User: The target is a polymerase beta nucleotidyltransferase domain-containing protein from Halobacteroidaceae.

Target sequence: MELKADKLITPDEISIVVNRLLTAYHPNTKSIYLFGSYAWGNPNEDSDLDIMVVLKEAQQNPHKRVVKGYKALRGIMTPTDLIVYTEEEYKKLLKDEFSLCNHIVKEGKKLYEC

Starting antibody Fv: VH: QVQLQESGPGLVKPSETLSLTCTVSGFSVSNAFWHWVRQAPGKGLEWLGVILNDGATKYNTPFTSRLTISVDTSKNQFSLKLSSVTAADTAVYYCARSDGGYFSHWGQGTLVTVSS VL: EIVLTQSPDFQSVTPKEKVTITCRASQSVVDSLHWYQQKPDQSPKLLIKHASTLQSGIPSRFSGSGSGTDFTLTINSLEAEDAATYYCQQDLVTPWTFGQGTKLEIK

A model of the two together, with the target as the first chain:
Amino acid sequence: MELKADKLITPDEISIVVNRLLTAYHPNTKSIYLFGSYAWGNPNEDSDLDIMVVLKEAQQNPHKRVVKGYKALRGIMTPTDLIVYTEEEYKKLLKDEFSLCNHIVKEGKKLYEC
Amino acid sequence: QVQLQESGPGLVKPSETLSLTCTVSGFSVSNAFWHWVRQAPGKGLEWLGVILNDGATKYNTPFTSRLTISVDTSKNQFSLKLSSVTAADTAVYYCARSDGGYFSHWGQGTLVTVSS
Amino acid sequence: EIVLTQSPDFQSVTPKEKVTITCRASQSVVDSLHWYQQKPDQSPKLLIKHASTLQSGIPSRFSGSGSGTDFTLTINSLEAEDAATYYCQQDLVTPWTFGQGTKLEIK
Repeated sequence: MELKADKLITPDEISIVVNRLLTAYHPNTKSIYLFGSYAWGNPNEDSDLDIMVVLKEAQQNPHKRVVKGYKALRGIMTPTDLIVYTEEEYKKLLKDEFSLCNHIVKEGKKLYEC
Repeated sequence: QVQLQESGPGLVKPSETLSLTCTVSGFSVSNAFWHWVRQAPGKGLEWLGVILNDGATKYNTPFTSRLTISVDTSKNQFSLKLSSVTAADTAVYYCARSDGGYFSHWGQGTLVTVSS
Repeated sequence: EIVLTQSPDFQSVTPKEKVTITCRASQSVVDSLHWYQQKPDQSPKLLIKHASTLQSGIPSRFSGSGSGTDFTLTINSLEAEDAATYYCQQDLVTPWTFGQGTKLEIK
């Protein structure tokens, strides 16, 4: 009989995700934020890891930027929800006090800053 | 385990105030956005507004003069009041939570009929 | 206000077919677009978040693609239980808005 394992995403798994994303976007990464339940509290077994990446400048269209990140996470079993903005887009979104981006900055957890 | 449940009267007379409460269980209201969305019979979804746990609100433009959303953190609840209702306000009303820009959790919905 | 226009409004479909639903935004929403399924007398259910990320517990036959103004929800092998109304929603700026809906029925 095997003991039931904890199903929550661990700090070590988060670190692996962050390092994969930093490598994929190098040297264009401005910052990386954790948001959602793992940042705001009360994650459960169905909770995804929610990550926002802010890039210094646009090098590809939004779809290709996000795909690049998901490709870097290939093979990792950690369910990750990824959003990717350029610094220019990020600054525009911060003007809306009710945007997700504004909420992430206020209540999220900064995991990386260059 | 995470549940939202709407409660309130199902019938409201014209010109009166529609009042609903959403009871949240399974998580804290302190770190998310709390929304009301409605759906008239046979129609699409209409976003009404949002409240943060600090009391800041934003309402959809047609509702700015009639809508009030409030939160009671001690009861883990948030509420809707829509004044001066007409038959056009007949709809299923949903409460919803967002924490990643999308509505991951919805109440079951409650039909409110505006009729004499 | 960002208007989301879905196409088609209605589609009668055969099981096992590939189904494609589109959502067009009046201005760029980057990837801040999400897809929901709503069955009769039920609450909406999240399918796809951030244009292409499959929500936990949703069958892999559902997928999303697109960015900016043009988005697509795809059902790669339709099942009878997929008969429902599908909505796109954006959260880039307030007011948050939904598309008008796409109803799928089984032939």

Advisor: All structures and outcomes here are model predictions, untested by experiment.

User: With each chain numbered sequentially, the first trial changes heavy-chain phenylalanine 33 to glutamine. What happens?

Advisor: It ranks lower, so the starting design remains the template for further substitutions. Neither version is placed reliably on the target, so contacts cannot explain this CDR-H1 result.

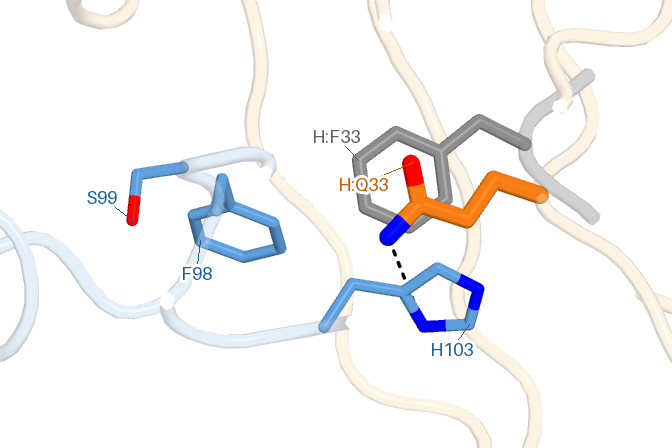
Heavy-chain phenylalanine 33 (gray) to glutamine (orange), with target Phe98, Ser99 and His103 (blue). Throughout, dashed lines are the polar contacts of just the one model drawn; some don't hold up in repeat predictions, and the text doesn't count them.

User: What about light-chain valine 30 to isoleucine?

Advisor: Computed binding goes up, and Ile30 joins the template. The antibody now has a credible placement, with this CDR-L1 residue against target Pro62, Tyr85 and Glu89. Its extra carbon may fill that patch better.

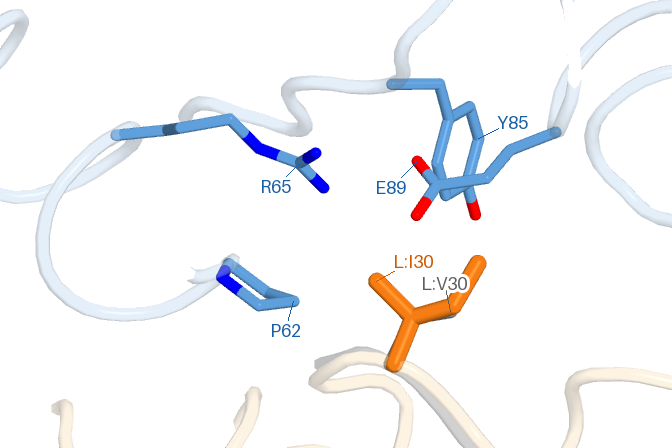
Light-chain valine 30 to isoleucine, with target Pro62, Tyr85 and Glu89.

User: And light-chain threonine 53 to lysine?

Advisor: This is a far better predicted binder and becomes the template. In CDR-L2, threonine only grazes target Tyr70. Lysine lies against target Asp81, forms a salt bridge with it and hydrogen-bonds to the Thr80 backbone. Its reach and positive charge appear to suit this acidic spot.

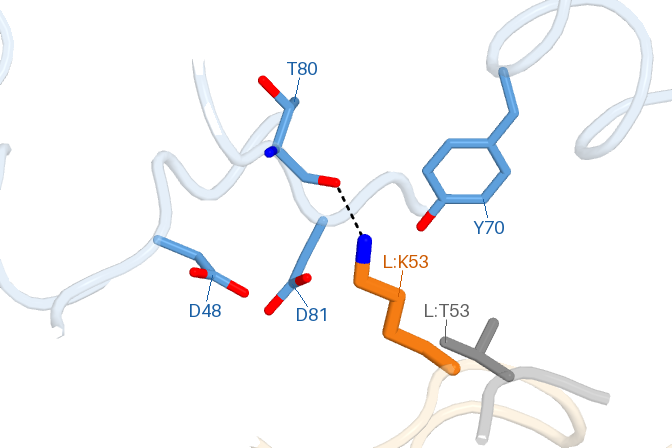
Light-chain threonine 53 to lysine, with target Tyr70, Thr80 and Asp81.

User: How does heavy-chain lysine 58 to methionine fare with light-chain lysine 53 to asparagine?

Advisor: Computed binding goes down sharply. In the template, Lys58 of CDR-H2 rests on target Phe98 and Lys53 pairs with target Asp81; the variant has no dependable placement. Losing the salt bridge is a plausible cause, but either substitution could contribute.

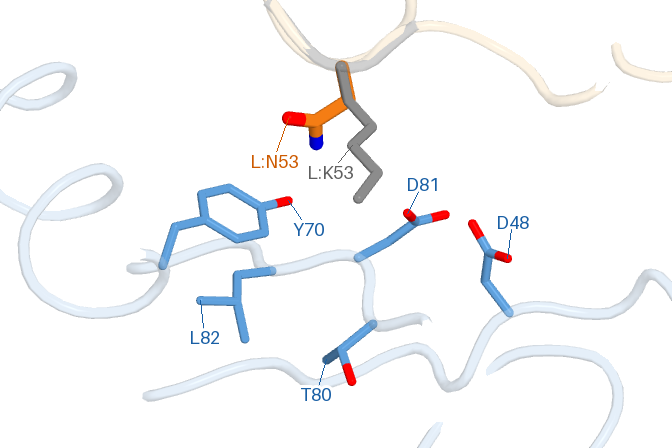
Light-chain lysine 53 to asparagine, overlaid on the template's pose, with target Thr80 and Asp81.

User: What of heavy-chain phenylalanine 27 to aspartate plus heavy-chain alanine 56 to glycine?

Advisor: The pair ranks about level, so the template stays. Position 27 in CDR-H1 loosens against target Asn42, as does position 56 in CDR-H2 against target Phe98. New contacts may compensate: heavy-chain Asn31 and Phe33 meet target Gly41 and Trp40, and heavy-chain Asn53 hydrogen-bonds to target His103.

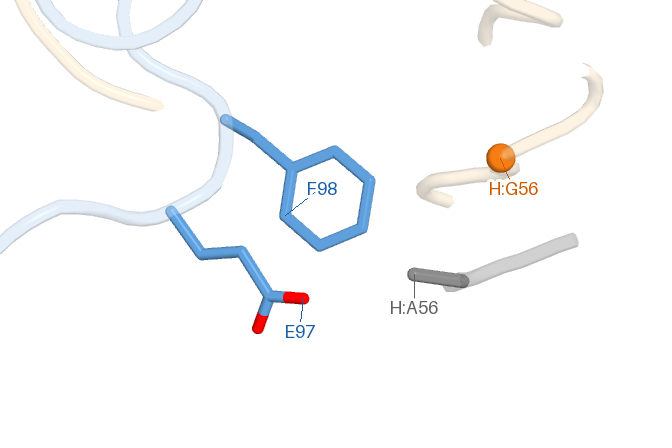
Heavy-chain alanine 56 to glycine, with target Glu97 and Phe98.

User: And heavy-chain asparagine 31 to leucine with light-chain lysine 53 to phenylalanine?

Advisor: This is expected to be a much weaker binder. Leu31 in CDR-H1, like asparagine, only skims the target. Phe53 settles on target Val66 and Tyr70, giving up lysine's bonds to Thr80 and Asp81. That loss may outweigh a new hydrogen bond from light-chain Thr94 to target Asp96, though neither substitution is isolated.

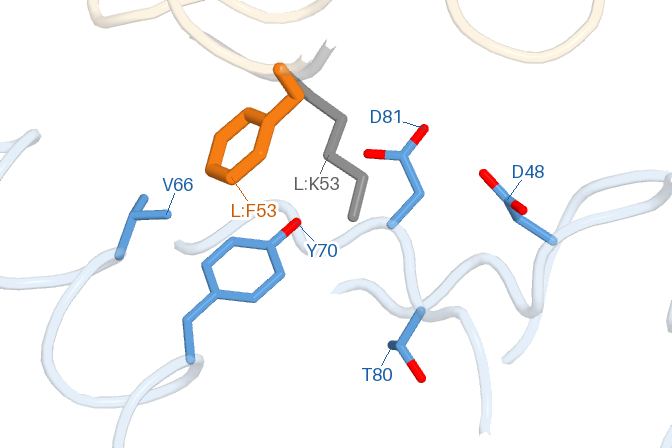
Light-chain lysine 53 to phenylalanine, with target Val66, Tyr70 and Asp81.

User: What does heavy-chain leucine 52 to lysine do?

Advisor: Computed binding is essentially unchanged, and leucine stays. Both CDR-H2 residues lie against target Phe98. Lysine adds a salt bridge and a backbone hydrogen bond with target Glu97, but repulsion from nearby target Lys106 may cancel the gain.

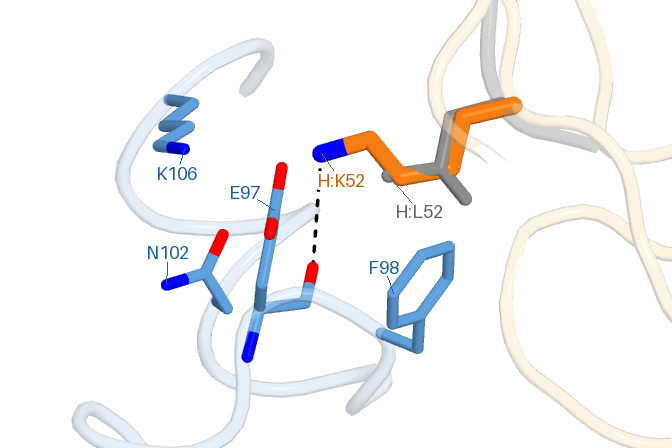
Heavy-chain leucine 52 to lysine, with target Glu97, Phe98 and Lys106.

User: How about heavy-chain phenylalanine 33 to asparagine with light-chain aspartate 31 to serine?

Advisor: The pair is computed to be favorable, and both enter the template. Asn33 gives up phenylalanine's packing on target Phe98 and His103, while light-chain position 31 shifts from brushing target Val66 to brushing Pro62 and His63. Light-chain Ser67 gains a hydrogen bond to the target His63 backbone. That may help, but neither substitution can be credited alone.

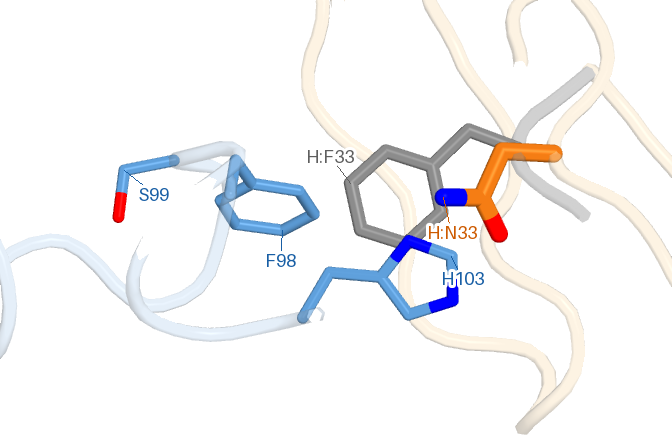
Heavy-chain phenylalanine 33 to asparagine, with target Phe98 and His103.

User: And heavy-chain aspartate 99 to arginine with light-chain serine 31 to alanine?

Advisor: It is a poorer predicted binder. Asp99 in CDR-H3 hardly reaches target Gly36 and Trp40, whereas arginine forms a salt bridge with target Asp50 and hydrogen-bonds to the Asp48 backbone. Ala31 stays peripheral. However, heavy-chain Val50 and light-chain Lys53 lose packing on target Phe98 and Asp81 respectively, which may cost more than arginine adds.

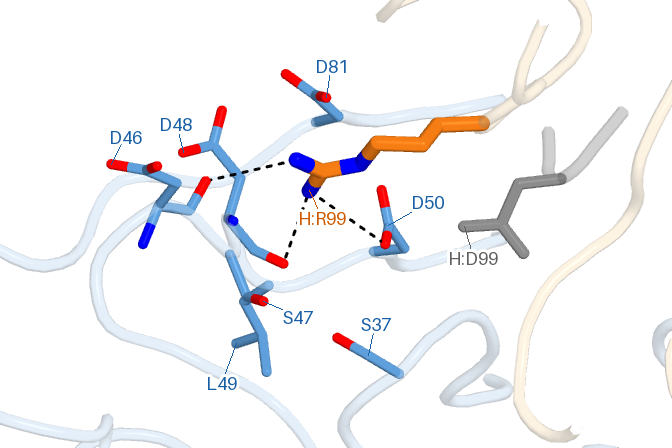
Heavy-chain aspartate 99 to arginine, with target Asp48, Asp50 and Asp81.

User: What happens with light-chain serine 32 to leucine?

Advisor: It ranks far lower. Ser32 in CDR-L1 hydrogen-bonds to target Tyr85, and with leucine no convincing complex emerges. Leucine lacks the hydroxyl and may also be too bulky here.

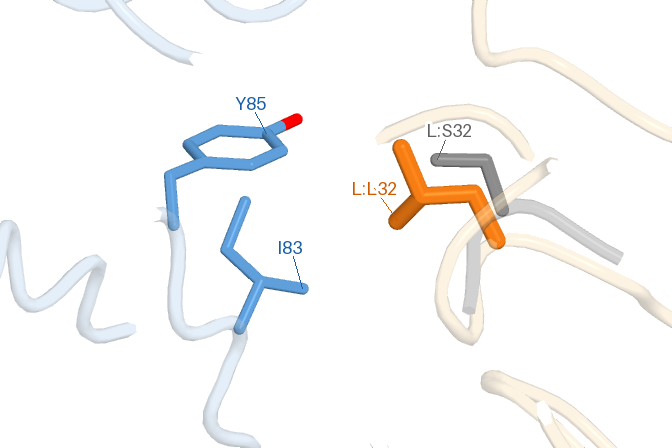
Light-chain serine 32 to leucine, with target Ile83 and Tyr85.

User: And heavy-chain aspartate 99 to tyrosine?

Advisor: Computed binding goes down. Unlike the scarcely engaged aspartate, tyrosine presses on target Gly36 and Asp50 and hydrogen-bonds to Asp50 and the Ser37 backbone. These added contacts do not explain the decline.

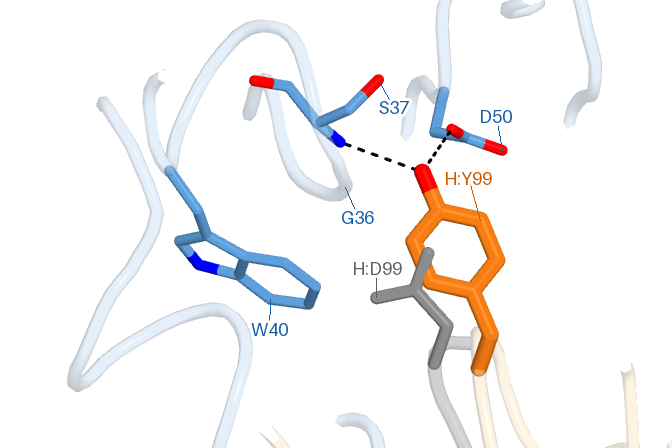
Heavy-chain aspartate 99 to tyrosine, with target Gly36, Ser37 and Asp50.

User: What about heavy-chain glycine 100 to tryptophan with light-chain isoleucine 30 to methionine?

Advisor: The combination is computed to be strongly unfavorable. Gly100 in CDR-H3 just grazes target Phe35 and Leu100, while tryptophan lies against Trp40, Phe98, Leu100 and His103, hydrogen-bonding to the last. Met30 trades target Pro62 for Leu93. Heavy-chain Phe27 and Val50 lose their packing, suggesting that one or both substitutions disturb the fit.

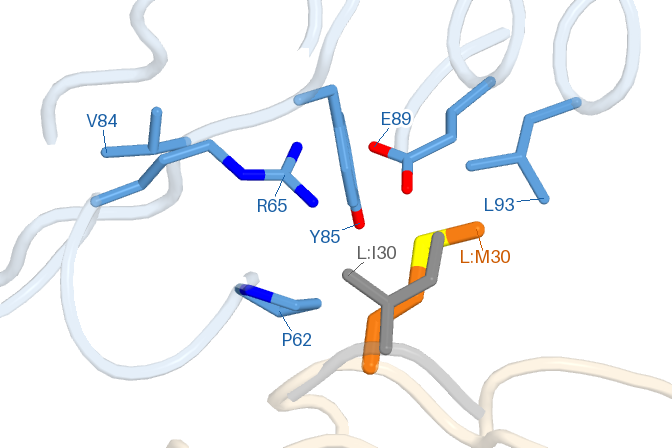
Light-chain isoleucine 30 to methionine, with target Pro62, Tyr85, Glu89 and Leu93.

User: And light-chain isoleucine 30 to leucine?

Advisor: A weaker binder is expected. Leucine meets the same target residues, Pro62, Tyr85 and Glu89, but light-chain Ser67 loses its hydrogen bond to target His63. The different branching may shift how the light chain sits.

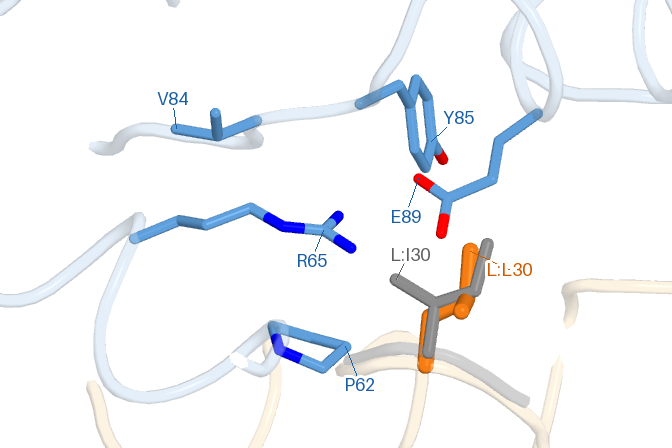
Light-chain isoleucine 30 to leucine, with target Pro62, Tyr85 and Glu89.

User: How does heavy-chain leucine 52 to serine do with heavy-chain glycine 101 to asparagine?

Advisor: This trial ranks lower. Ser52 still meets target Phe98, and Asn101 in CDR-H3 rests on target Leu100, which glycine only brushes. Light-chain Thr94 gains contacts, but light-chain Lys49 loses its salt bridge to target Asp48, a possible cost that cannot be assigned to either substitution.

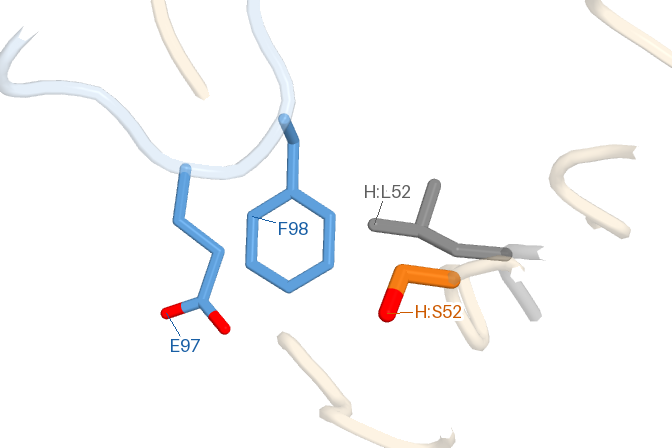
Heavy-chain leucine 52 to serine, with target Glu97 and Phe98.

User: What of light-chain aspartate 91 to glutamate?

Advisor: Computed binding holds about steady, and the template stays. Both CDR-L3 residues carry the same charge and scarcely reach target Leu100, so the extra length probably matters little.

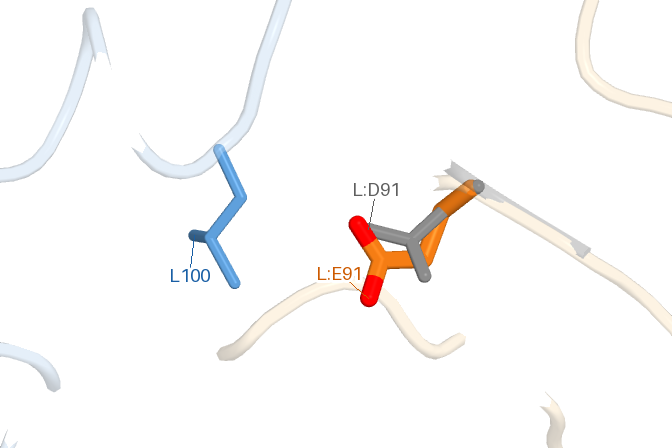
Light-chain aspartate 91 to glutamate, with target Leu100.

User: And heavy-chain glycine 101 to glutamate?

Advisor: It is a far poorer predicted binder. Glycine sits at the edge of target Leu100, and the variant cannot be placed reliably. A larger, charged residue probably fits badly beside that hydrophobic side chain.

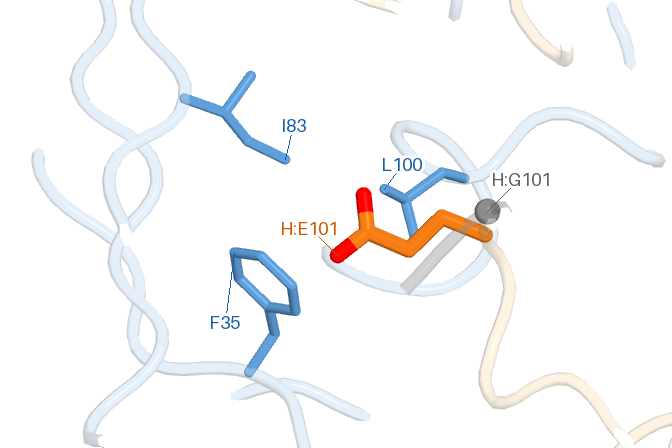
Heavy-chain glycine 101 to glutamate, overlaid on the template's pose, with target Phe35, Ile83 and Leu100.

User: Which design ranks highest overall?

Advisor: The template carrying heavy-chain Asn33 and light-chain Ile30, Ser31 and Lys53. It ranks far higher than the start, and its interface is confidently modelled.

Its sequence: VH: QVQLQESGPGLVKPSETLSLTCTVSGFSVSNANWHWVRQAPGKGLEWLGVILNDGATKYNTPFTSRLTISVDTSKNQFSLKLSSVTAADTAVYYCARSDGGYFSHWGQGTLVTVSS VL: EIVLTQSPDFQSVTPKEKVTITCRASQSVISSLHWYQQKPDQSPKLLIKHASKLQSGIPSRFSGSGSGTDFTLTINSLEAEDAATYYCQQDLVTPWTFGQGTKLEIK

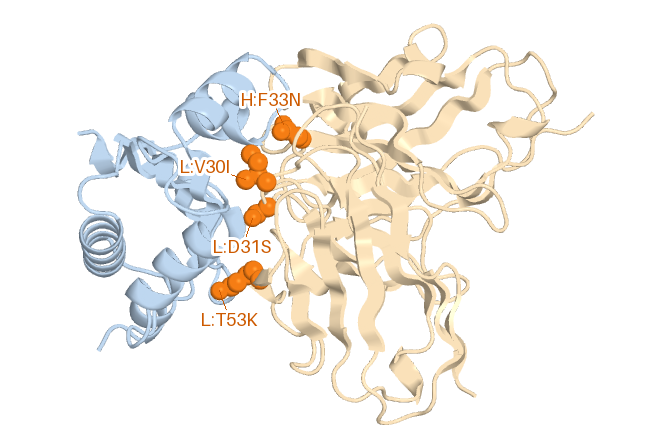
The final complex, with the target pale blue, the binder pale orange and side chains that differ from the start as orange spheres.

User: What does this target want from a binder?

Advisor: On the light chain, the predictions favor lysine at 53, which joins framework Lys49 at the target's acidic Asp48 and Asp81 patch. They favor isoleucine over valine or leucine at 30, against target Pro62, Tyr85 and Glu89, and a small hydrogen-bonding serine at 32 for target Tyr85. Light-chain Ser67 bonds to the target His63 backbone, while light-chain His50 and Leu92 cover target Ile83 and Leu93.

Heavy-chain Val50, Leu52, Ala56 and Lys58 surround target Phe98 with aliphatic carbon, and heavy-chain Asp54 pairs with target Lys106. Heavy-chain Asn33 and light-chain Ser31 are supported only as a pair.

The predictions argue against tyrosine at heavy-chain 99 and glutamate at 101. Paired substitutions also suggest, less firmly, avoiding arginine at 99 and keeping both glycines at 100 and 101. Larger side chains in this loop often add contacts, yet every variant carrying one ranks lower.